# Editing an antibody against the RCK C-terminal domain of APJL_0985

The surface this antibody covers is a patchwork of short helices, strands and loops, mixing hydrophobic and polar side chains. It belongs to the RCK C-terminal domain of APJL_0985, a putative transport protein from Actinobacillus pleuropneumoniae serotype 3.

Target sequence: QEFDNNQNQQKEGLDTLNVRLTNPNLGGLKLKEIPDFESHTVIYSRLKRNDQLIVPNVDTVLNVGDVLHLVGEKATLHKMQLILGE

The binder is an antibody Fv with a heavy chain (HC) and a light chain (LC), each numbered sequentially rather than by an antibody scheme.

Starting design: VH: EVQLVESGGALVQPGRSLRLSCAASGFTFDNYVTHWVRQAPGKGLEWVSGILNFGDILGYADSVKGRFTISRDNAKNSLYLQVNSLRAEDTALYYCVKQNGGTGDPHVPSGRQYYWGQGTLVTVSS VL: DIVMTQFPLSLPVTPGEPASISCRSSQSLLFTPDIAFLDWYLQKPGQSPQLLIYLASRRASGVPDRFSGSGSGTDFTLKISRVEAEDVGVYYCMQIFSLYTFGQGTRLEIK

The two are predicted to dock like this:
Amino acid sequence: QEFDNNQNQQKEGLDTLNVRLTNPNLGGLKLKEIPDFESHTVIYSRLKRNDQLIVPNVDTVLNVGDVLHLVGEKATLHKMQLILGE
Amino acid sequence: EVQLVESGGALVQPGRSLRLSCAASGFTFDNYVTHWVRQAPGKGLEWVSGILNFGDILGYADSVKGRFTISRDNAKNSLYLQVNSLRAEDTALYYCVKQNGGTGDPHVPSGRQYYWGQGTLVTVSS
Amino acid sequence: DIVMTQFPLSLPVTPGEPASISCRSSQSLLFTPDIAFLDWYLQKPGQSPQLLIYLASRRASGVPDRFSGSGSGTDFTLKISRVEAEDVGVYYCMQIFSLYTFGQGTRLEIK
Repeated sequence: QEFDNNQNQQKEGLDTLNVRLTNPNLGGLKLKEIPDFESHTVIYSRLKRNDQLIVPNVDTVLNVGDVLHLVGEKATLHKMQLILGE
Repeated sequence: EVQLVESGGALVQPGRSLRLSCAASGFTFDNYVTHWVRQAPGKGLEWVSGILNFGDILGYADSVKGRFTISRDNAKNSLYLQVNSLRAEDTALYYCVKQNGGTGDPHVPSGRQYYWGQGTLVTVSS
Repeated sequence: DIVMTQFPLSLPVTPGEPASISCRSSQSLLFTPDIAFLDWYLQKPGQSPQLLIYLASRRASGVPDRFSGSGSGTDFTLKISRVEAEDVGVYYCMQIFSLYTFGQGTRLEIK
């Protein structure tokens, strides 16, 4: 299922979002290759794949269907959702 | 060895239905996005539909929306296309296509390598 | 939905001469300011399409440097600096910004 977003009660202006990777043209890329990664405005705190949780790093390769737990400002999270999921 | 074998194409009258199938082998089917792409005789390529490895549908080309339904059965390593209300303009060779979303040659970007079957021919004629 | 328009649809060329193929999209294909989601494919007679250029301007591995791509936003060009006999086939642009759309194809032939 989805990660529980209720744990992230907007501390310090941050929000959370779980995004399923549905853009197939990003499958096989490393996290560091995703636009805006170097801006450090979004943290990829967890990755769920085949019911397993993974702690990602810059070299983690993304698969279509992965669920990424993102932490960041709300506007930035919406931008990342458009990139990753649509 | 990667293999995609399409079947189900036939000569049919307008308004009829067919179910196209694609049997996959030589790779872990449920890790890859799959598509149907068609090519009318002597014409160009048209993407028809795609479906994610976990079953969510990417979408349909406007030309087939409402008439065609893509599905997959990962337990059977199979991709399907239900083609209803067939029209003369649906006449085409229908390809099953695997989109590489995993590892690959570092000089060819992931997600841009496509593996094609031989196709199955649908002919819609009265 | 994004419409992709290629021109010309038929391109007879003399070997050794340059060729240019245009592709226009109905809306911007920019993924980022520096990246456009537009690929070029060549389908040689009797073969499956093969990637030539990705992200508008990047040559795929093994593609000769006589092939180049340019453009941004909505207008894209594939150029062949000197056409060779093995370049015959149908060239397709394909947008991957929102779903997938091929252009109509440009048939390159030796005249």

Every structure and outcome here comes from computation, not from an assay. Each round edits the working design, the best one so far, and is compared with it.

## Round 1: HC T103G + LC I96T

Are these edits predicted to undermine the starting design?

Result: No, they build on it, and both are carried forward.

The starting antibody cannot be placed reliably on the target, but this variant can. LC Thr96, in CDR-L3, rests against target Asn25 and hydrogen-bonds to it through its own backbone. A small polar residue plausibly suits that amide neighbor. HC Gly103, in CDR-H3, makes no lasting contact but may change the loop's flexibility, so either edit could be responsible.

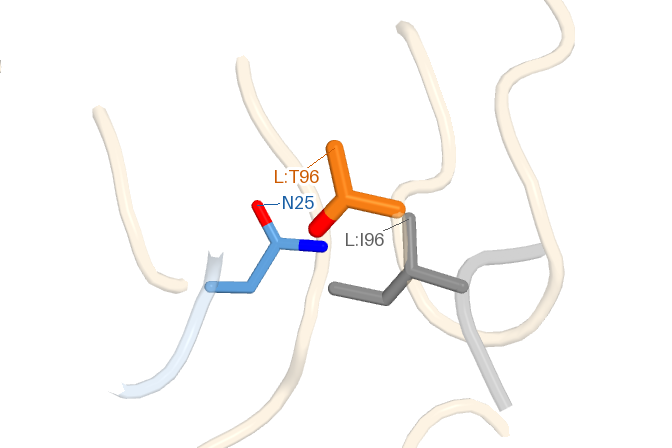
LC I96T beside target Asn25, with the old side chain gray, the new one orange and target residues blue. The close-ups each come from a single predicted structure, whose polar contacts are dashed; the text counts only contacts that most of the models share.

## Round 2: HC Q99V + LC F31Q

Does this pair weaken the modelled interaction?

Result: Yes, it weakens it greatly.

The variant has no dependable pose. In the working design, LC Phe31 of CDR-L1 lies against a hydrophobic patch of target Leu26, Leu29, Ile34, Pro35 and Ile83, which polar glutamine probably covers poorly. HC Gln99, in CDR-H3, only grazes target Pro24 and Asn25, though its replacement may also matter.

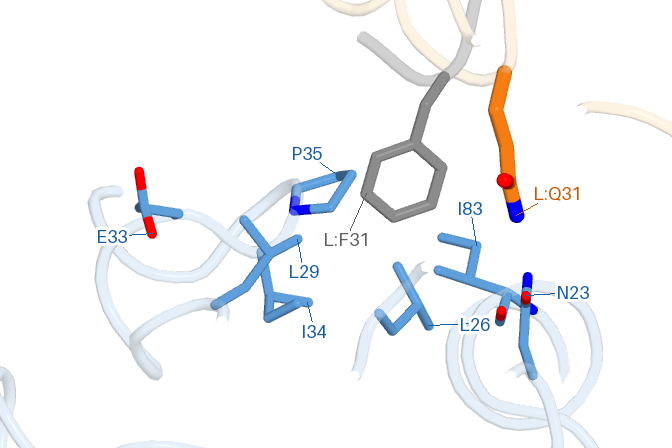
LC F31Q, laid onto the earlier pose, near target Leu26, Leu29, Pro35 and Ile83.

## Round 3: HC V33P + HC L52F + HC N53D + LC F31V

In what direction, if any, do these edits move predicted binding?

Result: Steeply downward.

The model can no longer place the antibody. HC Val33 (CDR-H1) and HC Leu52 (CDR-H2) both contact target Pro24 and Val64, and HC Asn53 brushes Val64. Proline, a bulky ring and a negative charge could each disturb that fit. Valine at LC 31 stays hydrophobic but has less reach than phenylalanine.

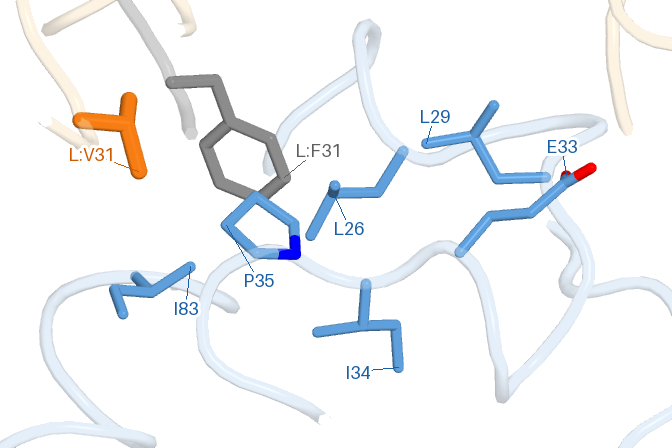
LC F31V near target Leu26, Leu29, Pro35 and Ile83.

## Round 4: HC L58K

Does this edit help or harm predicted binding?

Result: It harms it badly.

HC Leu58, in CDR-H2, sits against target Pro24, and this edit alone costs the design its reliable pose. The likely reason is that the proline ring suits a nonpolar neighbor and offers lysine's charge no partner.

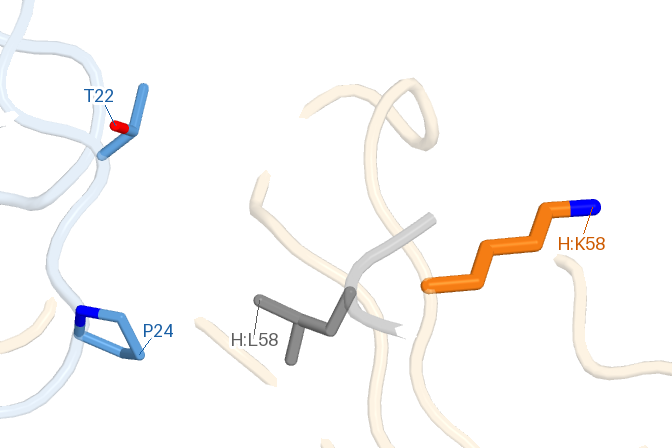
HC L58K beside target Thr22 and Pro24.

## Round 5: HC F54D + HC R112T + LC F31Y + LC T32Y

How does this variant stack up against the working design on computed binding?

Result: Far behind it.

No convincing pose remains. HC Phe54 (CDR-H2) lies against target Arg20, and aspartate trades that broad surface for a charge. HC Arg112 (CDR-H3) hydrogen-bonds to the backbone of target Asn25 and Gly27, probably beyond threonine's reach. The tyrosines add a hydroxyl at the hydrophobic patch and bulk where LC Thr32 meets target Pro35. The blame cannot be divided.

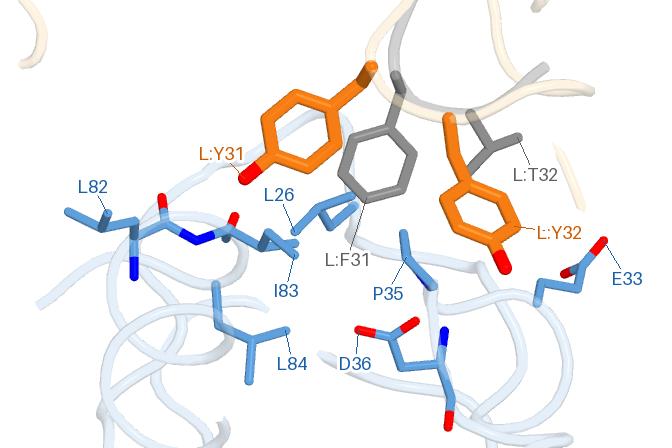
LC F31Y + LC T32Y, laid onto the earlier pose, near target Leu26, Pro35 and Ile83.

## Round 6: HC Y114K + LC F31L

Is this variant expected to bind more tightly or more loosely?

Result: Much more loosely.

Its placement becomes uncertain. Leucine keeps LC 31 nonpolar but lacks the flat ring, so hydrophobicity alone may not suffice. However, HC Tyr114 of CDR-H3, which just reaches target Asn25, could also be supporting its loop.

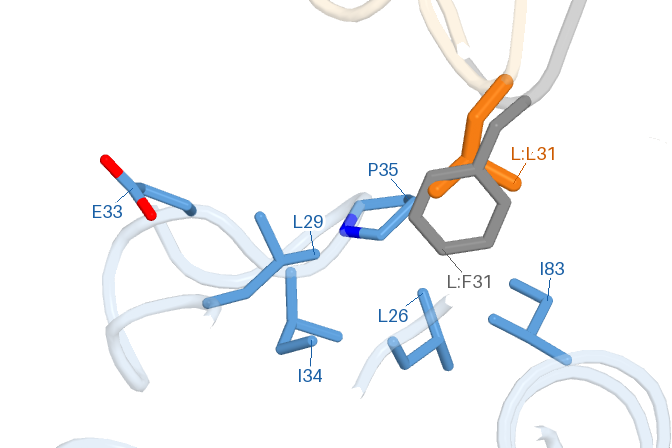
LC F31L near target Leu26, Leu29, Pro35 and Ile83.

## Round 7: HC V33D + HC Q99Y + LC F31W + LC T32F

Do these edits undermine the working design's predicted binding?

Result: Yes, severely.

The model finds no trustworthy arrangement. Aspartate puts a charge where HC Val33 meets nonpolar target Pro24 and Val64. The other edits all add bulk, at HC 99 and beside target Pro35, so crowding is another possible cause.

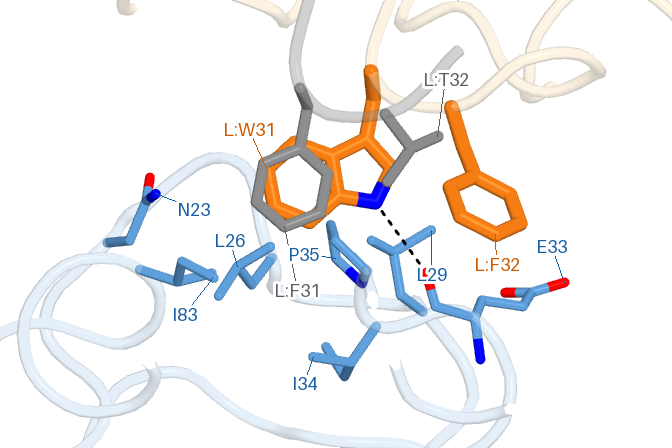
LC F31W + LC T32F near target Leu26, Ile34, Pro35 and Ile83.

## Round 8: LC F97K

Does this edit weaken the modelled interaction?

Result: No, the interaction tightens, and the edit joins the working design.

LC Phe97, in CDR-L3, has no consistent target contact, and lysine merely skims target Asn25, so the benefit looks indirect. LC Thr96 gains another hydrogen bond to Asn25, HC Asn53 bonds to the backbone of target Val64, and LC Leu55 meets target Leu29. Meanwhile, HC Val33 and HC Leu52 lose touch with target Pro24.

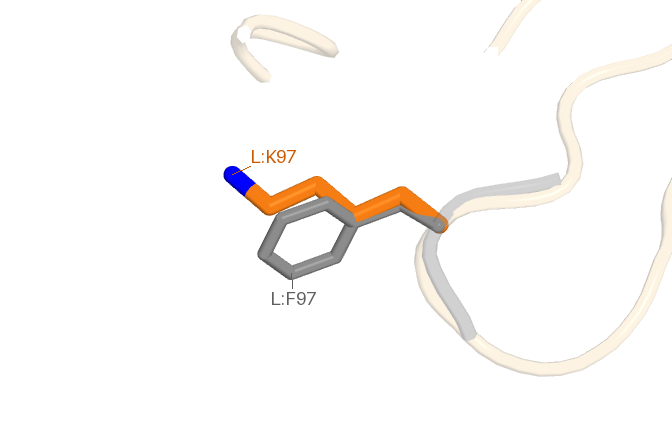
LC F97K, with no target residue close enough to be drawn.

## Round 9: HC L58G + HC R112N

Which way, if any, does this pair move predicted binding?

Result: Sharply downward.

The pose is no longer credible. Glycine removes the side chain covering target Pro24, and asparagine is probably too short to reproduce HC Arg112's hydrogen bond to the backbone of target Asn25. Either loss might be enough.

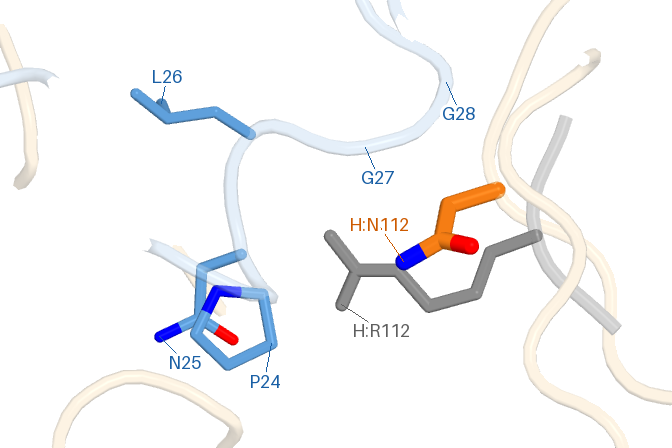
HC R112N near target Pro24, Asn25 and Gly27.

## Round 10: LC T32L + LC T96W

Do these edits help or harm computed binding?

Result: They harm it greatly.

The antibody has no settled position. Tryptophan removes the hydroxyl from LC Thr96, which hydrogen-bonds to target Asn25, and may crowd that spot. Leucine also enlarges LC 32 against target Pro35, leaving the cause open.

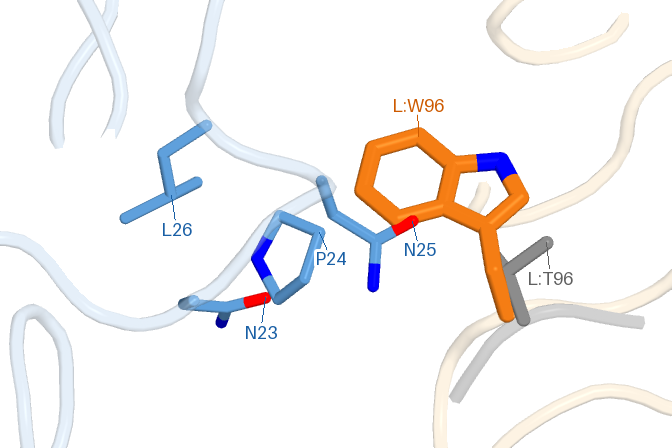
LC T96W, laid onto the earlier pose, near target Asn23, Pro24, Asn25 and Leu26.

## Round 11: HC R112T

How does this variant compare with the working design on predicted binding?

Result: It falls far behind.

Tested alone, this edit from round 5 is enough to make the pose unreliable. HC Arg112 leans on target Asn25 and bonds to its backbone. Both threonine and asparagine are polar but short, which suggests this position needs a long hydrogen-bond donor.

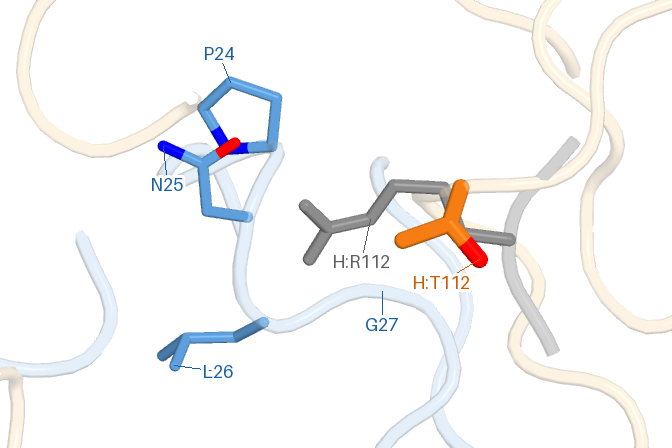
HC R112T near target Pro24, Asn25, Leu26 and Gly27.

## Round 12: HC Q99G + HC N100I + HC P106I + HC S110A

Is this variant expected to bind more tightly or more loosely?

Result: More tightly, and all four edits are kept.

All lie in CDR-H3, where HC 100, 106 and 110 previously make no stable contact. Now HC Ile100 meets target Pro24 and Gly27, HC Ile106 lies against target Arg49, Gln52 and Ile54, and HC Ala110 brushes target Gly28 and Asn63. HC Gly99 gives up glutamine's hydrogen bond to the Pro24 backbone.

Nearby, HC Pro109 reaches target Val61, and the HC Asp105 backbone bonds to Arg49. HC Arg112 stops leaning on Asn25 but bonds to the Gly27 backbone again. Broader nonpolar coverage probably helps, though no edit can be credited individually.

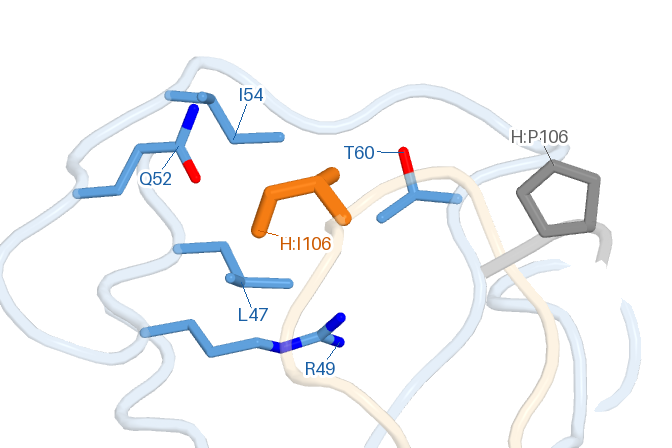
HC P106I, with the old binder laid onto the new pose, near target Arg49, Gln52 and Ile54.

## Round 13: HC V33L + HC N53I

Does this pair undermine the working design's predicted binding?

Result: Yes, by a wide margin.

The variant keeps a pose. HC Leu33 adds target Pro24 to valine's contact with Val64, while HC Ile53 grazes Val64, as asparagine does, and also target Gly65. These contacts do not explain the drop.

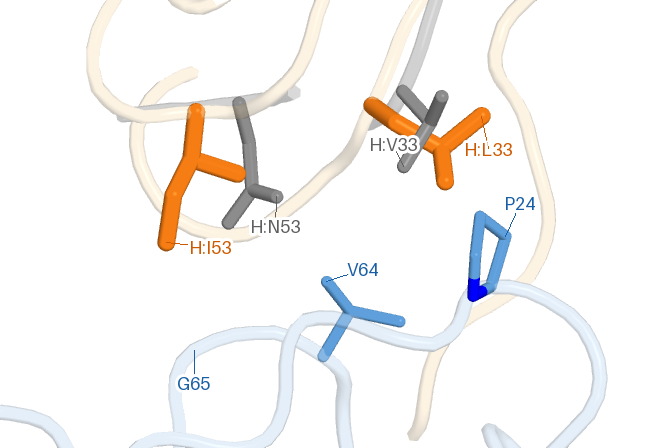
HC V33L + HC N53I near target Pro24, Val64 and Gly65.

## Round 14: HC I106P + LC F37V + LC R58Y + LC Y100L

Do these edits weaken the modelled interaction?

Result: Yes, drastically.

The placement becomes doubtful. Tyrosine cannot preserve the salt bridge from LC Arg58 (CDR-L2) to target Glu33. Smaller residues replace LC Phe37 (CDR-L1), which lies against target Asn25, and LC Tyr100 (CDR-L3), which skims target Pro24. Proline displaces HC Ile106 from beside target Ile54, but earlier designs hold a pose with it, so the LC edits probably contribute.

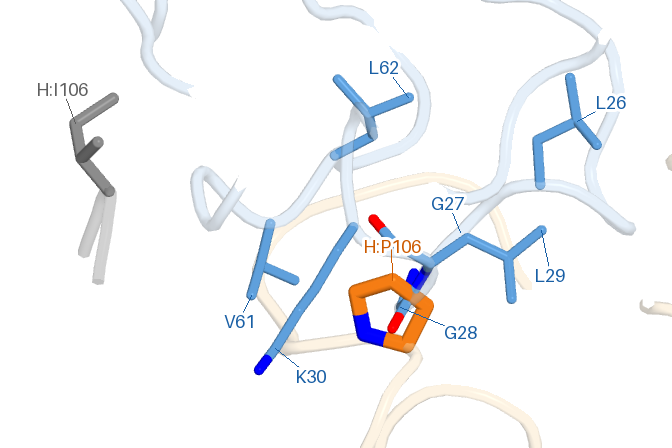
HC I106P, laid onto the earlier pose, near target Gly28, Lys30 and Val61.

## Round 15: HC I106Y + LC S98K

In what direction, if any, does this pair move predicted binding?

Result: Upward, and both edits are retained.

HC Tyr106 keeps isoleucine's contacts with target Arg49 and Ile54, drops Gln52, and forms a backbone-to-backbone hydrogen bond with target Val61. Its ring may suit arginine's flat end and isoleucine's nonpolar surface. HC Pro109 gains target Lys30, while HC Asp105 loses its bond to Arg49. LC 98, in CDR-L3, has no persistent contact before or after, though an indirect role remains possible.

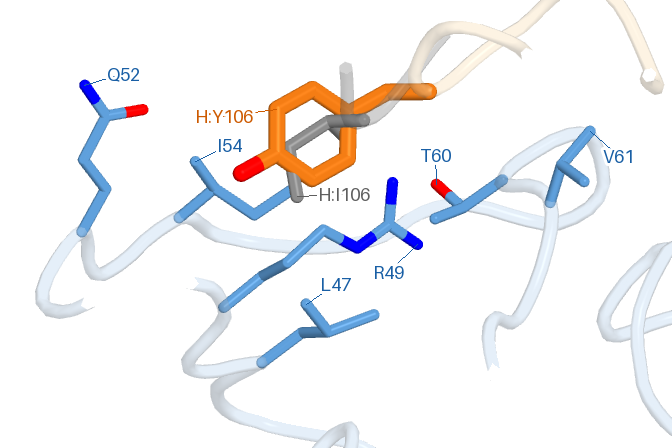
HC I106Y near target Arg49, Gln52, Ile54 and Val61.

## What this target wants from a binder

The best design combines the edits of rounds 1, 8, 12 and 15. It is predicted to bind far better than the start, with moderate confidence in its interface.

Final design: VH: EVQLVESGGALVQPGRSLRLSCAASGFTFDNYVTHWVRQAPGKGLEWVSGILNFGDILGYADSVKGRFTISRDNAKNSLYLQVNSLRAEDTALYYCVKGIGGGGDYHVPAGRQYYWGQGTLVTVSS VL: DIVMTQFPLSLPVTPGEPASISCRSSQSLLFTPDIAFLDWYLQKPGQSPQLLIYLASRRASGVPDRFSGSGSGTDFTLKISRVEAEDVGVYYCMQTKKLYTFGQGTRLEIK

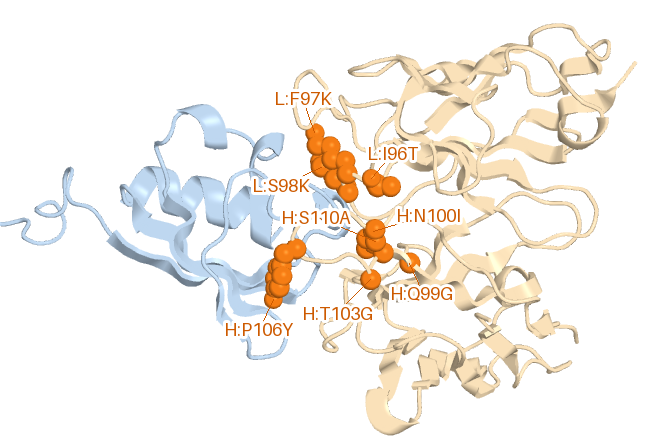
The final complex, with the target pale blue, the binder pale orange and side chains that differ from the start as orange spheres.

The predictions favor polar partners around target Asn25: the long HC Arg112 for the backbone there and at Gly27, and the small LC Thr96. They favor nonpolar cover for target Pro24, from HC Leu58 and HC Ile100. Single edits directly support keeping HC Arg112 and HC Leu58, and adding LC Lys97.

The remaining preferences rest on contacts and combined edits. LC Phe31 covers target Leu26, Pro35 and Ile83, and every variant replacing it fares far worse. Other rings serve elsewhere: LC Phe37 at target Asn25 and Leu26, HC Phe54 at target Arg20, and HC Tyr106 at target Arg49 and Ile54. LC Arg58 supplies a positive charge for target Glu33.

The predictions discourage charges against the nonpolar spots, shorter side chains at HC 112, and extra bulk at LC Thr32, LC Thr96 or HC Val33. Every improving round instead changes at least one CDR3 position that previously has no established contact with the target.